User: The target is a transthyretin/hydroxyisourate hydrolase domain-containing protein from Pseudomonadota.

Target sequence: MKSISSHVLDGVRGSDAIGLRVSAYRLAATGEKSKIVEVQTDRSGRLTIEVDPCDDDSETRYEFVFHSREYFAEHALDGLKSPIHETVIRLDLSEVETCCHVPIIMSPHTYSTWWSSSDR

Starting nanobody, numbered sequentially: EVQLQASGGGLVQPGGSLRLSCAASGITVSSYKMSWYRQAPGKQREVVATISRDGIPLYQDSVEGRFTISRDMAKNTVYLQMNSLKPEDTAVYFCNALRLEGSEPDYWGQGTQVTVSS

The predicted pose of the binder on its target:
């Protein structure tokens, strides 16, 4: 099992992004996409998703869809329409041993993300 | 003290229906984002349906068109109507309340078992 965690920040309010829906997918080399799980960020803006790499090959990728437009609409922060409908992070986990932390700061018009091997 | 009491699970055949209830005390359901989660054996817990403070429902793709989330403000209760049930829907179902502002903890109900088998 590999653990993928995030801490999502609301770049408009300067706060944790609470109740943000995130969908996780496994992408096979064939282009087949299968859903792993769907979660929401907790009261601290955090989530953790466990993935099973046992059948992975060198072409396997993981995709995490942060439903950002939905979040900003629900929080009444969508005054100007943005073409950014959702933020998608595609990861190659082949060199990740156990943990990958992928924080994100998001707003309607921009986002910034990075990774580390431990939760910060 | 906040309590979320989930009920209405059971054993049904494929294609059957169940209605889950989540009775809340200590909070007003309209002040929270209310959600139903499920956890199948050996799987991590996943969100199935949510209802916003304004009453707008959202569904996971695998249940959209089959499940309906709703709430009764007079009873302070959230429901999940589950139709056209499939073996893949077999899980323990949990209700959750999340305040979108402030520092309140997440609130979770006890699980109710749903089993879909022929």
């Amino acid at each position: 099992m590999k653990s993928i965690s995030s801490h999502v920040l609301d770049g408009v309010r300067g706060s944790d992004a609470i109740g943000l829906r995130v969908s996780a997918y496994r992408l096979a080399a064939t282009g087949e996409k299968s859903k792993i799980v769907e979660v929401q960020t907790d009261r601290s803006g955090r989530l953790t998703i466990e993935v099973d790499p046992c059948d992975d090959d060198s072409e396997t990728r993981y995709e995490f869809v942060f439903h950002s437009r939905e979040y900003f609409a629900e929080h009444a922060l969508d005054g100007l329409k943005s073409p950014i409908h959702e933020t998608v992070i595609r990861l190659d986990l082949s060199e990740v041993e156990t943990c990958c932390h992928v924080p994100i700061i998001m707003s309607p018009h921009t986002y910034s993300t990075w990774w580390s091997s431990s939760d910060r | 003290e906040v309590q979320l009491q989930a009920s209405g699970g059971g054993l049904v055949q494929p294609g059957g229906s169940l209605r889950l209830s989540c009775a809340a005390s200590g909070i007003t359901v309209s002040s929270y984002k209310m959600s139903w989660y499920r956890q199948a054996p050996g799987k991590q817990r996943e969100v199935v349906a949510t209802i916003s403070r304004d009453g707008i429902p959202l569904y996971q793709d695998s249940v959209e068109g089959r499940f309906t989330i709703s709430r009764d403000m007079a009873k302070n209760t959230v429901y999940l109507q589950m139709n056209s049930l499939k073996p893949e829907d077999t899980a323990v179902y949990f209700c959750n309340a999340l305040r979108l502002e402030g520092s309140e903890p997440d609130y979770w109900g006890q699980g109710t078992q749903v089993t879909v088998s022929s």

Reply: All structures and binding effects discussed here come from prediction rather than measurement.

User: If the first mutant, Leu98His+Glu104Asp in the binder's CDR3, were adopted, would it be worth keeping?

Reply: No, predicted binding declines sharply. Leu98 packs against target Ile18 and Arg43, while Glu104 only grazes Arg43. Neither replacement holds a steady contact, and binder Val47, Leu100 and Ser103 lose contacts too. Polar histidine may suit this packing role poorly, though the edits are not tested separately.

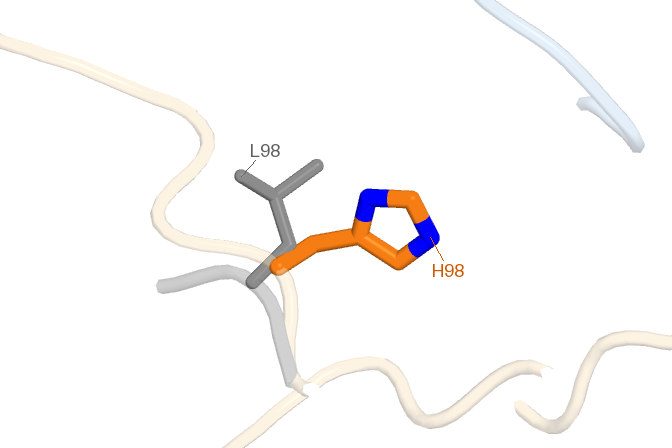
Leu98His with the old binder overlaid on the new pose and no target residue near enough to draw; close-ups show old side chains gray, new ones orange and target residues blue. Only one of the repeated predictions is pictured each time, with dashes for its possible hydrogen bonds; the text follows the consensus of the predictions, so the two can differ.

User: Is Leu98Ile+Leu100Met enhancing, neutral or detrimental for affinity?

Reply: Detrimental, by prediction. Ile98 merely brushes the target around Ile18 and Gln40. Met100 keeps leucine's packing on target Glu74 and His75 but loses Ile18. Both replacements are hydrophobic, so shape seems to matter too.

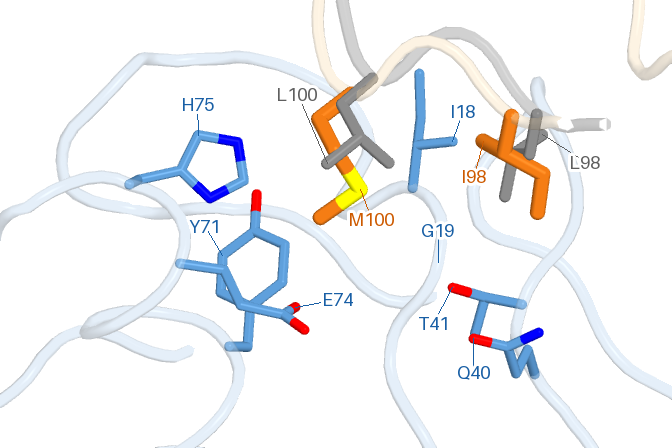
Leu98Ile+Leu100Met with target Ile18, Gln40, Glu74 and His75.

User: Which direction does binding move with Ser35Arg+Ser103Thr?

Reply: Steeply downward in the prediction. In the baseline, Ser35 in CDR1 hydrogen-bonds to target Gln40, and the backbone of Ser103 in CDR3 bonds to target Arg43. The mutant has no reliable pose. Arginine may be too long for serine's space, but either edit could contribute.

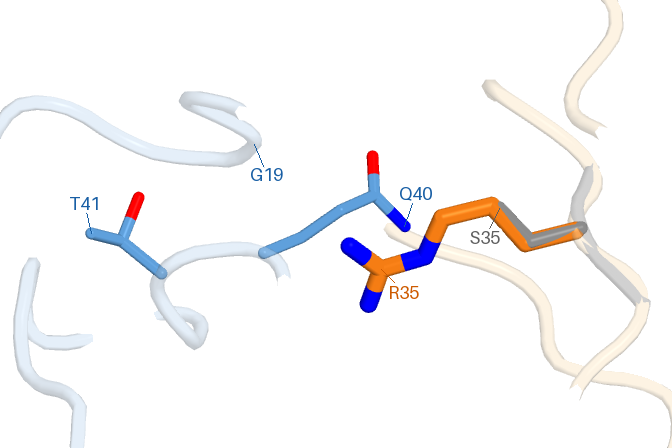
Ser35Arg overlaid on the baseline pose, with target Gly19, Gln40 and Thr41.

User: Would Leu58Phe, in CDR2, be worth keeping?

Reply: Not especially; predicted binding barely changes. Leucine rests against target Glu70, whereas phenylalanine lies against target Arg21 and Glu38. Binder Ser103 also loses its bond to Arg43, so gains and losses may cancel.

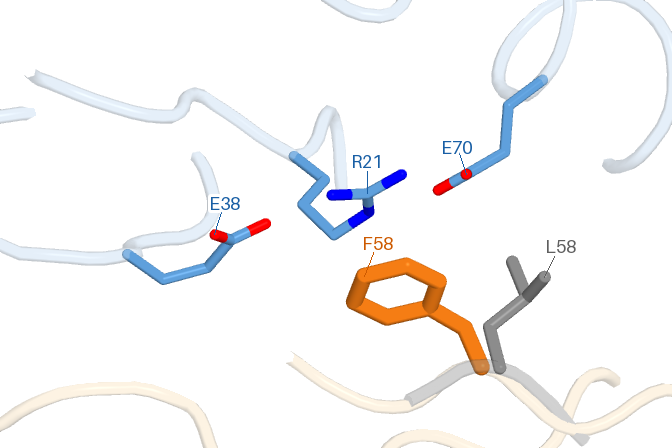
Leu58Phe with target Arg21, Glu38 and Glu70.

User: How would you classify Ser103Asp+Glu104Leu?

Reply: As strongly detrimental to predicted affinity. Ser103 bonds through its backbone to target Arg43, and Glu104 grazes the same residue. Shifting the negative charge along CDR3 and adding a leucine leaves no dependable pose, so the contacts cannot say why.

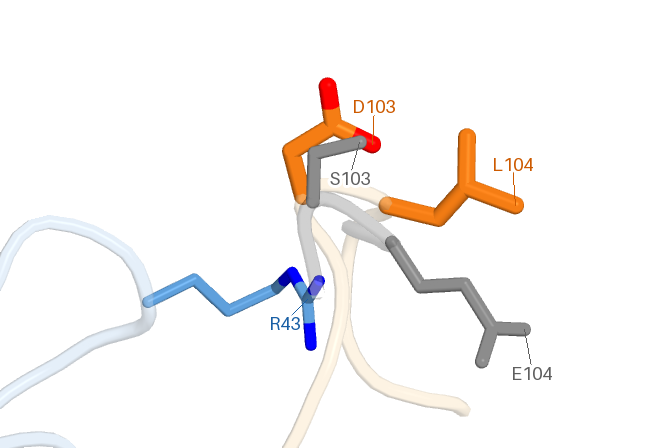
Ser103Asp+Glu104Leu with target Arg43.

User: Where does binding go with Arg53Asn+Ser103Tyr?

Reply: Nowhere; the prediction stays about flat. Arg53 in CDR2 only skims target Glu74, and asparagine has no steady contact. Tyr103 trades the backbone bond to target Arg43 for a faint touch. That bond again looks dispensable.

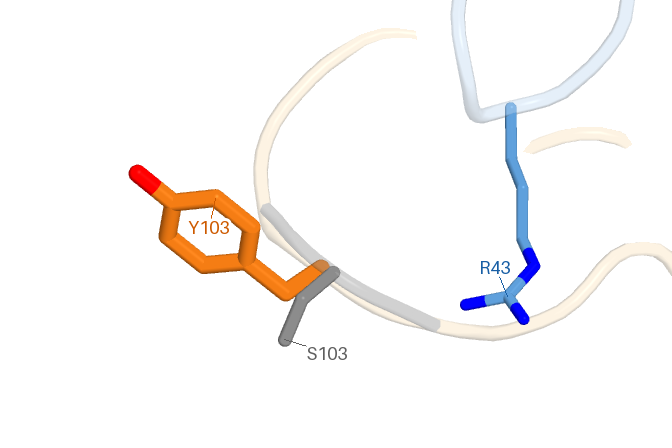
Ser103Tyr with target Arg43.

User: Would Arg53Asn+Glu101Gln be worth adopting?

Reply: Yes, predicted binding improves, and this mutant becomes the baseline. Asn53 again gives up a faint contact with target Glu74. In CDR3, Glu101 hardly reaches target Arg13, whereas neutral Gln101 packs against it. Binder Gln60 comes off target Glu38. The new packing may help, but neither edit is tested alone.

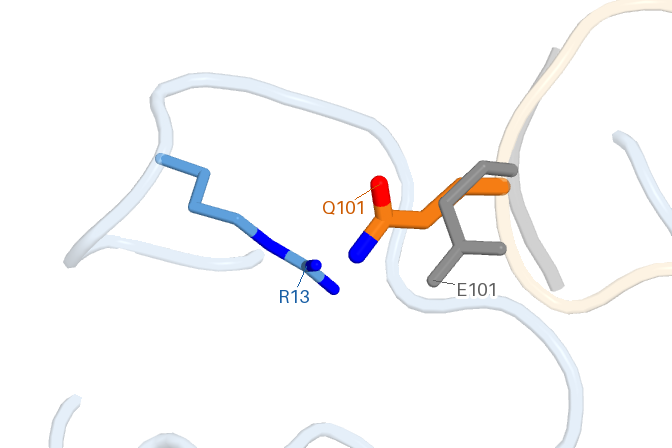
Glu101Gln with target Arg13.

User: Is Arg99Pro+Pro105Val enhancing, neutral or detrimental?

Reply: It is predicted to be detrimental. Before and after, these CDR3 positions only graze target Ile18 and Arg43, respectively. Elsewhere, binder Tyr37 and Leu98 gain packing, but Lys33, Val47 and Leu100 lose it on target Glu74, Gln40 and Ile18. Relocating a rigid proline may reshape the loop.

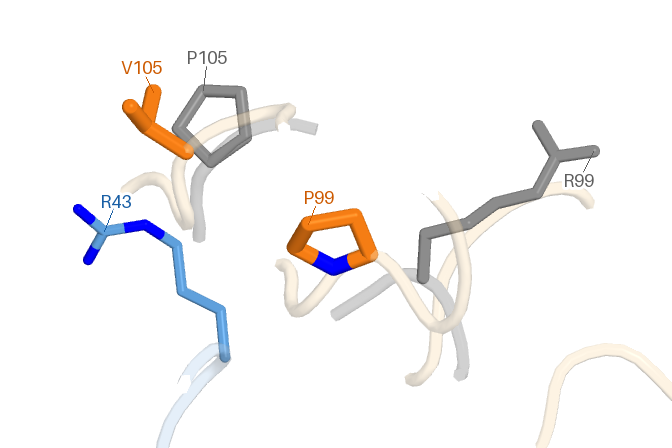
Arg99Pro+Pro105Val with target Arg43.

User: Which way does binding move with Gly102Phe?

Reply: Downward, as modelled. Like glycine, the ring at this CDR3 position scarcely meets target Ile18, although binder Gln60 regains target Glu38. The contacts do not explain the decline; the loop may need glycine's backbone freedom.

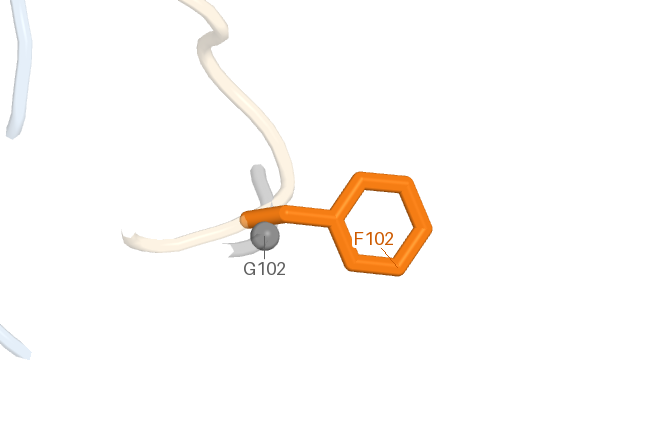
Gly102Phe, with no target residue near enough to draw.

User: Would Asp106Trp be worth keeping?

Reply: No, computed binding declines. Asp106 in CDR3 lies against target Arg43, an opposite charge. Tryptophan packs on target Thr41 and Asp42 instead, while binder Leu98 loses Arg43 and Leu100 loses Ile18. The large ring seems to unseat the leucines.

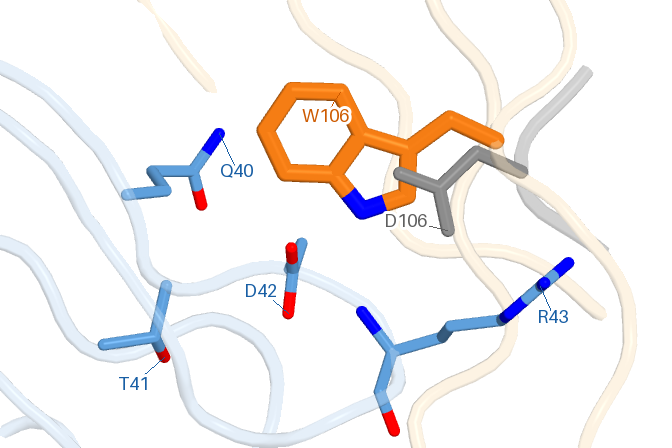
Asp106Trp with target Thr41, Asp42 and Arg43.

User: How would you classify Ser52Ala+Tyr59Phe?

Reply: Neutral for predicted affinity, so the baseline stays. Each edit removes a hydroxyl from CDR2. Ala52 packs against target Glu74, which serine only brushes in this baseline, and Phe59 grazes target Arg21, where tyrosine has no steady contact. Neither hydroxyl appears essential.

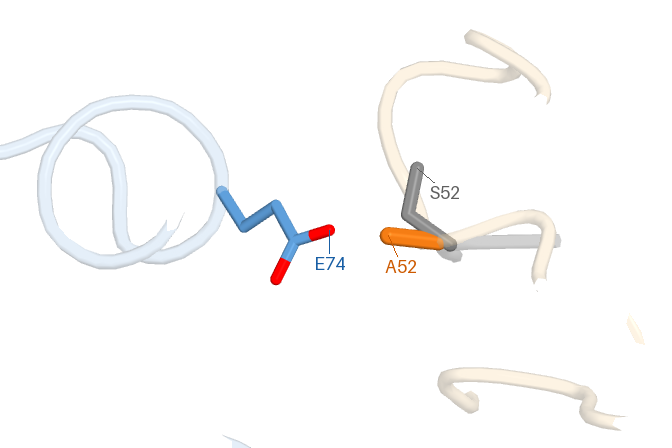
Ser52Ala with target Glu74.

User: Which direction does binding take with Leu100Tyr?

Reply: Downward, the prediction says. Leucine packs on target Ile18 and His75. Tyrosine keeps His75 and hydrogen-bonds to target Glu74, but loses Ile18. Binder Lys33 also stops packing on Glu74, while Gln60 regains target Glu38. The added bond apparently cannot make up for leucine's fit.

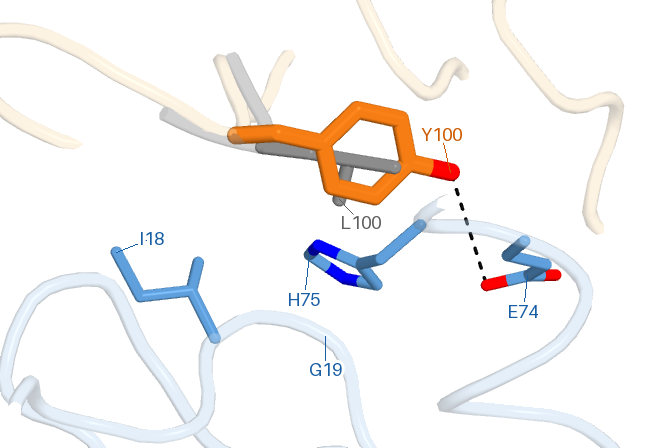
Leu100Tyr with target Ile18, Glu74 and His75.

User: Would Leu98Asn+Leu100Glu be worth adopting?

Reply: No, predicted binding falls sharply. The two leucines cover target Ile18, Arg43 and His75, and with both made polar, no credible pose emerges. Lost hydrophobic packing is a likely cause, and Glu100 could also be repelled by target Glu74.

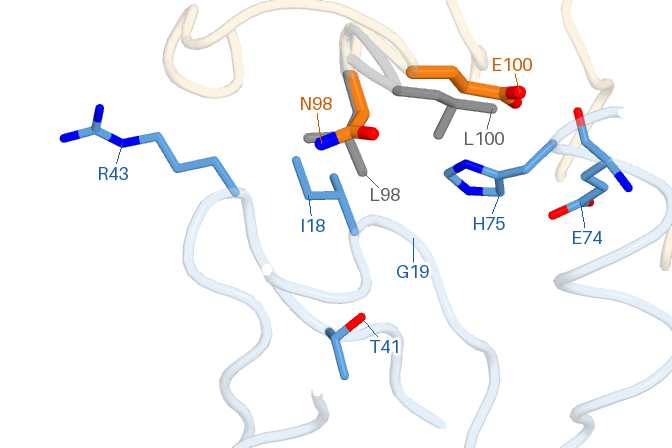
Leu98Asn+Leu100Glu overlaid on the baseline pose, with target Ile18, Arg43, Glu74 and His75.

User: Is Ser35Tyr enhancing, neutral or detrimental?

Reply: Strongly detrimental in the prediction. Serine hydrogen-bonds to target Gln40; with tyrosine, the binder finds no reliable pose. Tyrosine also has a hydroxyl, so size is the likely problem, consistent with the earlier mutant containing Ser35Arg.

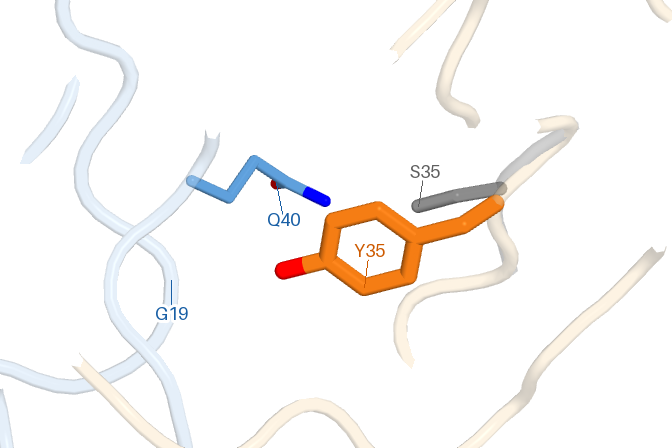
Ser35Tyr overlaid on the baseline pose, with target Gly19 and Gln40.

User: Where does binding go with Lys33Asn+Ser35Tyr?

Reply: Far downward, as computed. Lys33 in CDR1 hydrogen-bonds to target Gln40 and the Gly19 backbone, and forms a salt bridge with Glu74. Asparagine is shorter and uncharged, and the mutant's pose is uncertain. Since Ser35Tyr alone already does this, lysine's own contribution stays unknown.

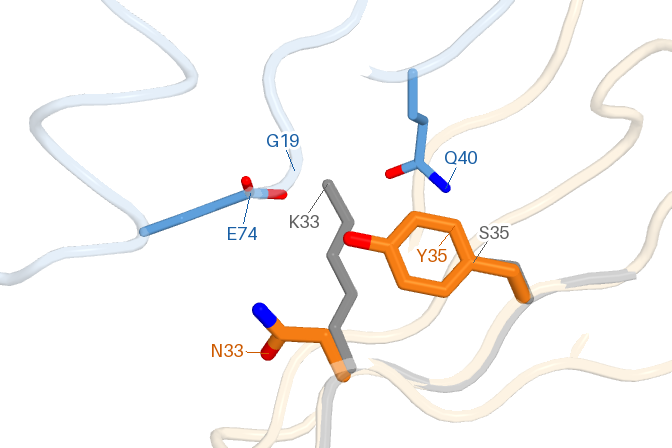
Lys33Asn+Ser35Tyr overlaid on the baseline pose, with target Gly19, Gln40 and Glu74.

User: Would Leu58Ala be worth keeping?

Reply: Yes, predicted binding improves, and it joins Arg53Asn+Glu101Gln in the baseline. Leucine rests on target Glu70, while alanine packs on target Arg21, to which the binder's Tyr59 backbone now hydrogen-bonds. Binder Glu46 gains a salt bridge with target Lys35, although binder Arg38 brings a like charge close to that lysine. As phenylalanine here is neutral, removing bulk may be what lets this face settle closer.

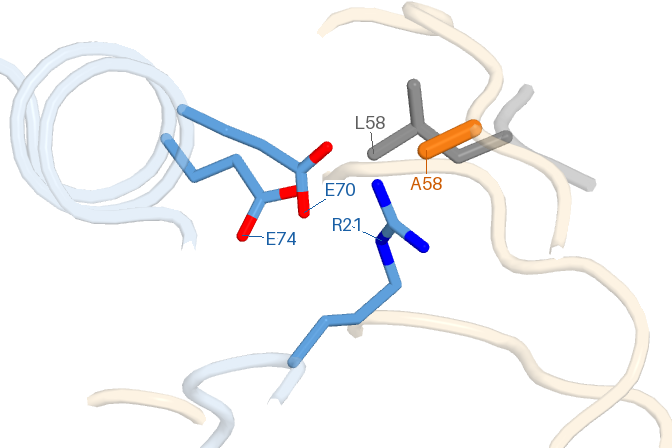
Leu58Ala with target Arg21, Glu70 and Glu74.

User: How would you classify Leu100Val?

Reply: Detrimental to modelled affinity. In this baseline, leucine packs on target Glu74 and His75; shorter valine reaches only His75. Binder Lys33 loses its packing on Glu74, and the Arg99 and Gly102 backbones lose their bonds to target Arg43. Leucine's shape seems to help seat the loop.

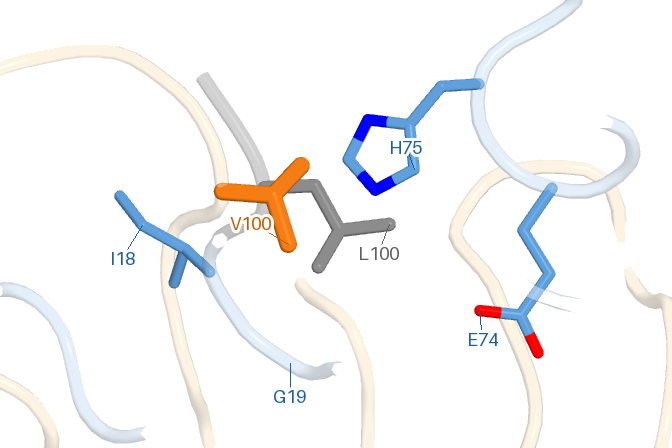
Leu100Val with target Ile18, Glu74 and His75.

User: Which way does binding move with Gly102Val?

Reply: Downward, by prediction. The Gly102 backbone now hydrogen-bonds to target Arg43, whereas valine just brushes target Ile18. The backbone bonds from binder Arg99 and Glu104 to Arg43 disappear too. As with phenylalanine, a side chain here probably restricts the loop's shape.

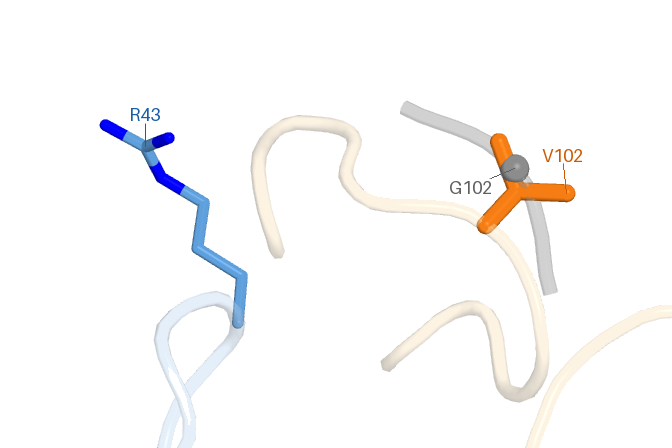
Gly102Val with target Arg43.

User: Would Gln101Tyr+Pro105Arg be worth adopting?

Reply: No, predicted binding declines. Gln101 only grazes target Arg13 in this baseline, and tyrosine has no steady contact. Arg105 packs against target Arg43, which proline hardly reaches, but binder Leu100 loses target Glu74. Adjacent positive charges or the loss of proline's rigidity could be responsible, as could the tyrosine.

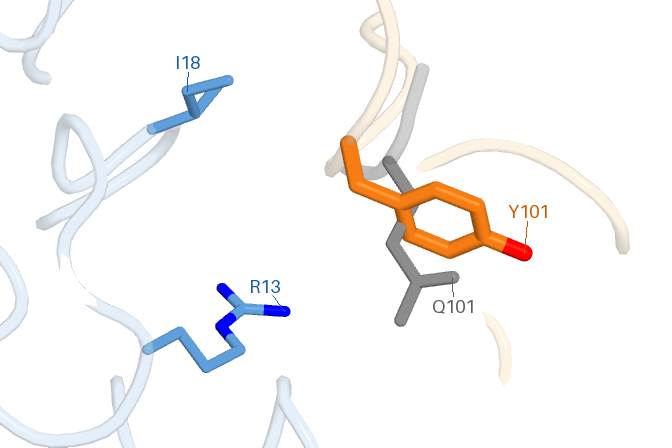
Gln101Tyr with target Arg13 and Ile18.

User: Which design comes out best overall?

Reply: The one carrying Arg53Asn+Leu58Ala+Glu101Gln, which has a confidently modelled interface and is predicted to bind better than the start.

Its sequence is: EVQLQASGGGLVQPGGSLRLSCAASGITVSSYKMSWYRQAPGKQREVVATISNDGIPAYQDSVEGRFTISRDMAKNTVYLQMNSLKPEDTAVYFCNALRLQGSEPDYWGQGTQVTVSS

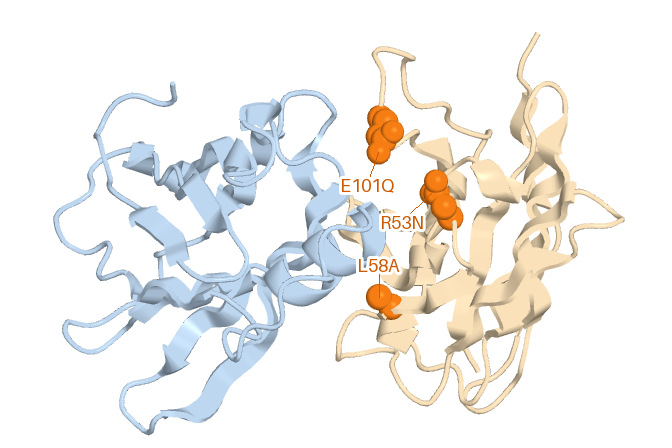
The final complex, with the target pale blue, the binder pale orange and side chains that differ from the start as orange spheres.

User: What does this target want from a binder?

Reply: The predictions favor small, polar Ser35 at target Gln40, flanked by binder Tyr37 and by positively charged Lys33, which also reaches target Gly19 and Glu74. The framework carries much of the interface: Val47 pairs backbone to backbone with target Glu38, Gln44 bonds to the target backbone at Thr48 and Glu50, and Glu46 and Gln60 engage target Lys35. Those framework roles rest on modelled contacts alone.

In CDR3, they favor hydrophobic Leu98 on target Ile18 and Arg43, Leu100 on target Glu74 and His75, and flexible Gly102 in a loop that offers its backbone to Arg43. In CDR2, they favor small Ala58 beside target Arg21. Asn53 and Gln101 are supported only as a pair.

They argue against bulk at binder positions 35, 102 and 106, and against replacing either CDR3 leucine, even with another hydrophobic residue. Both mutants that replace Pro105 also fare worse, though each carries a second edit.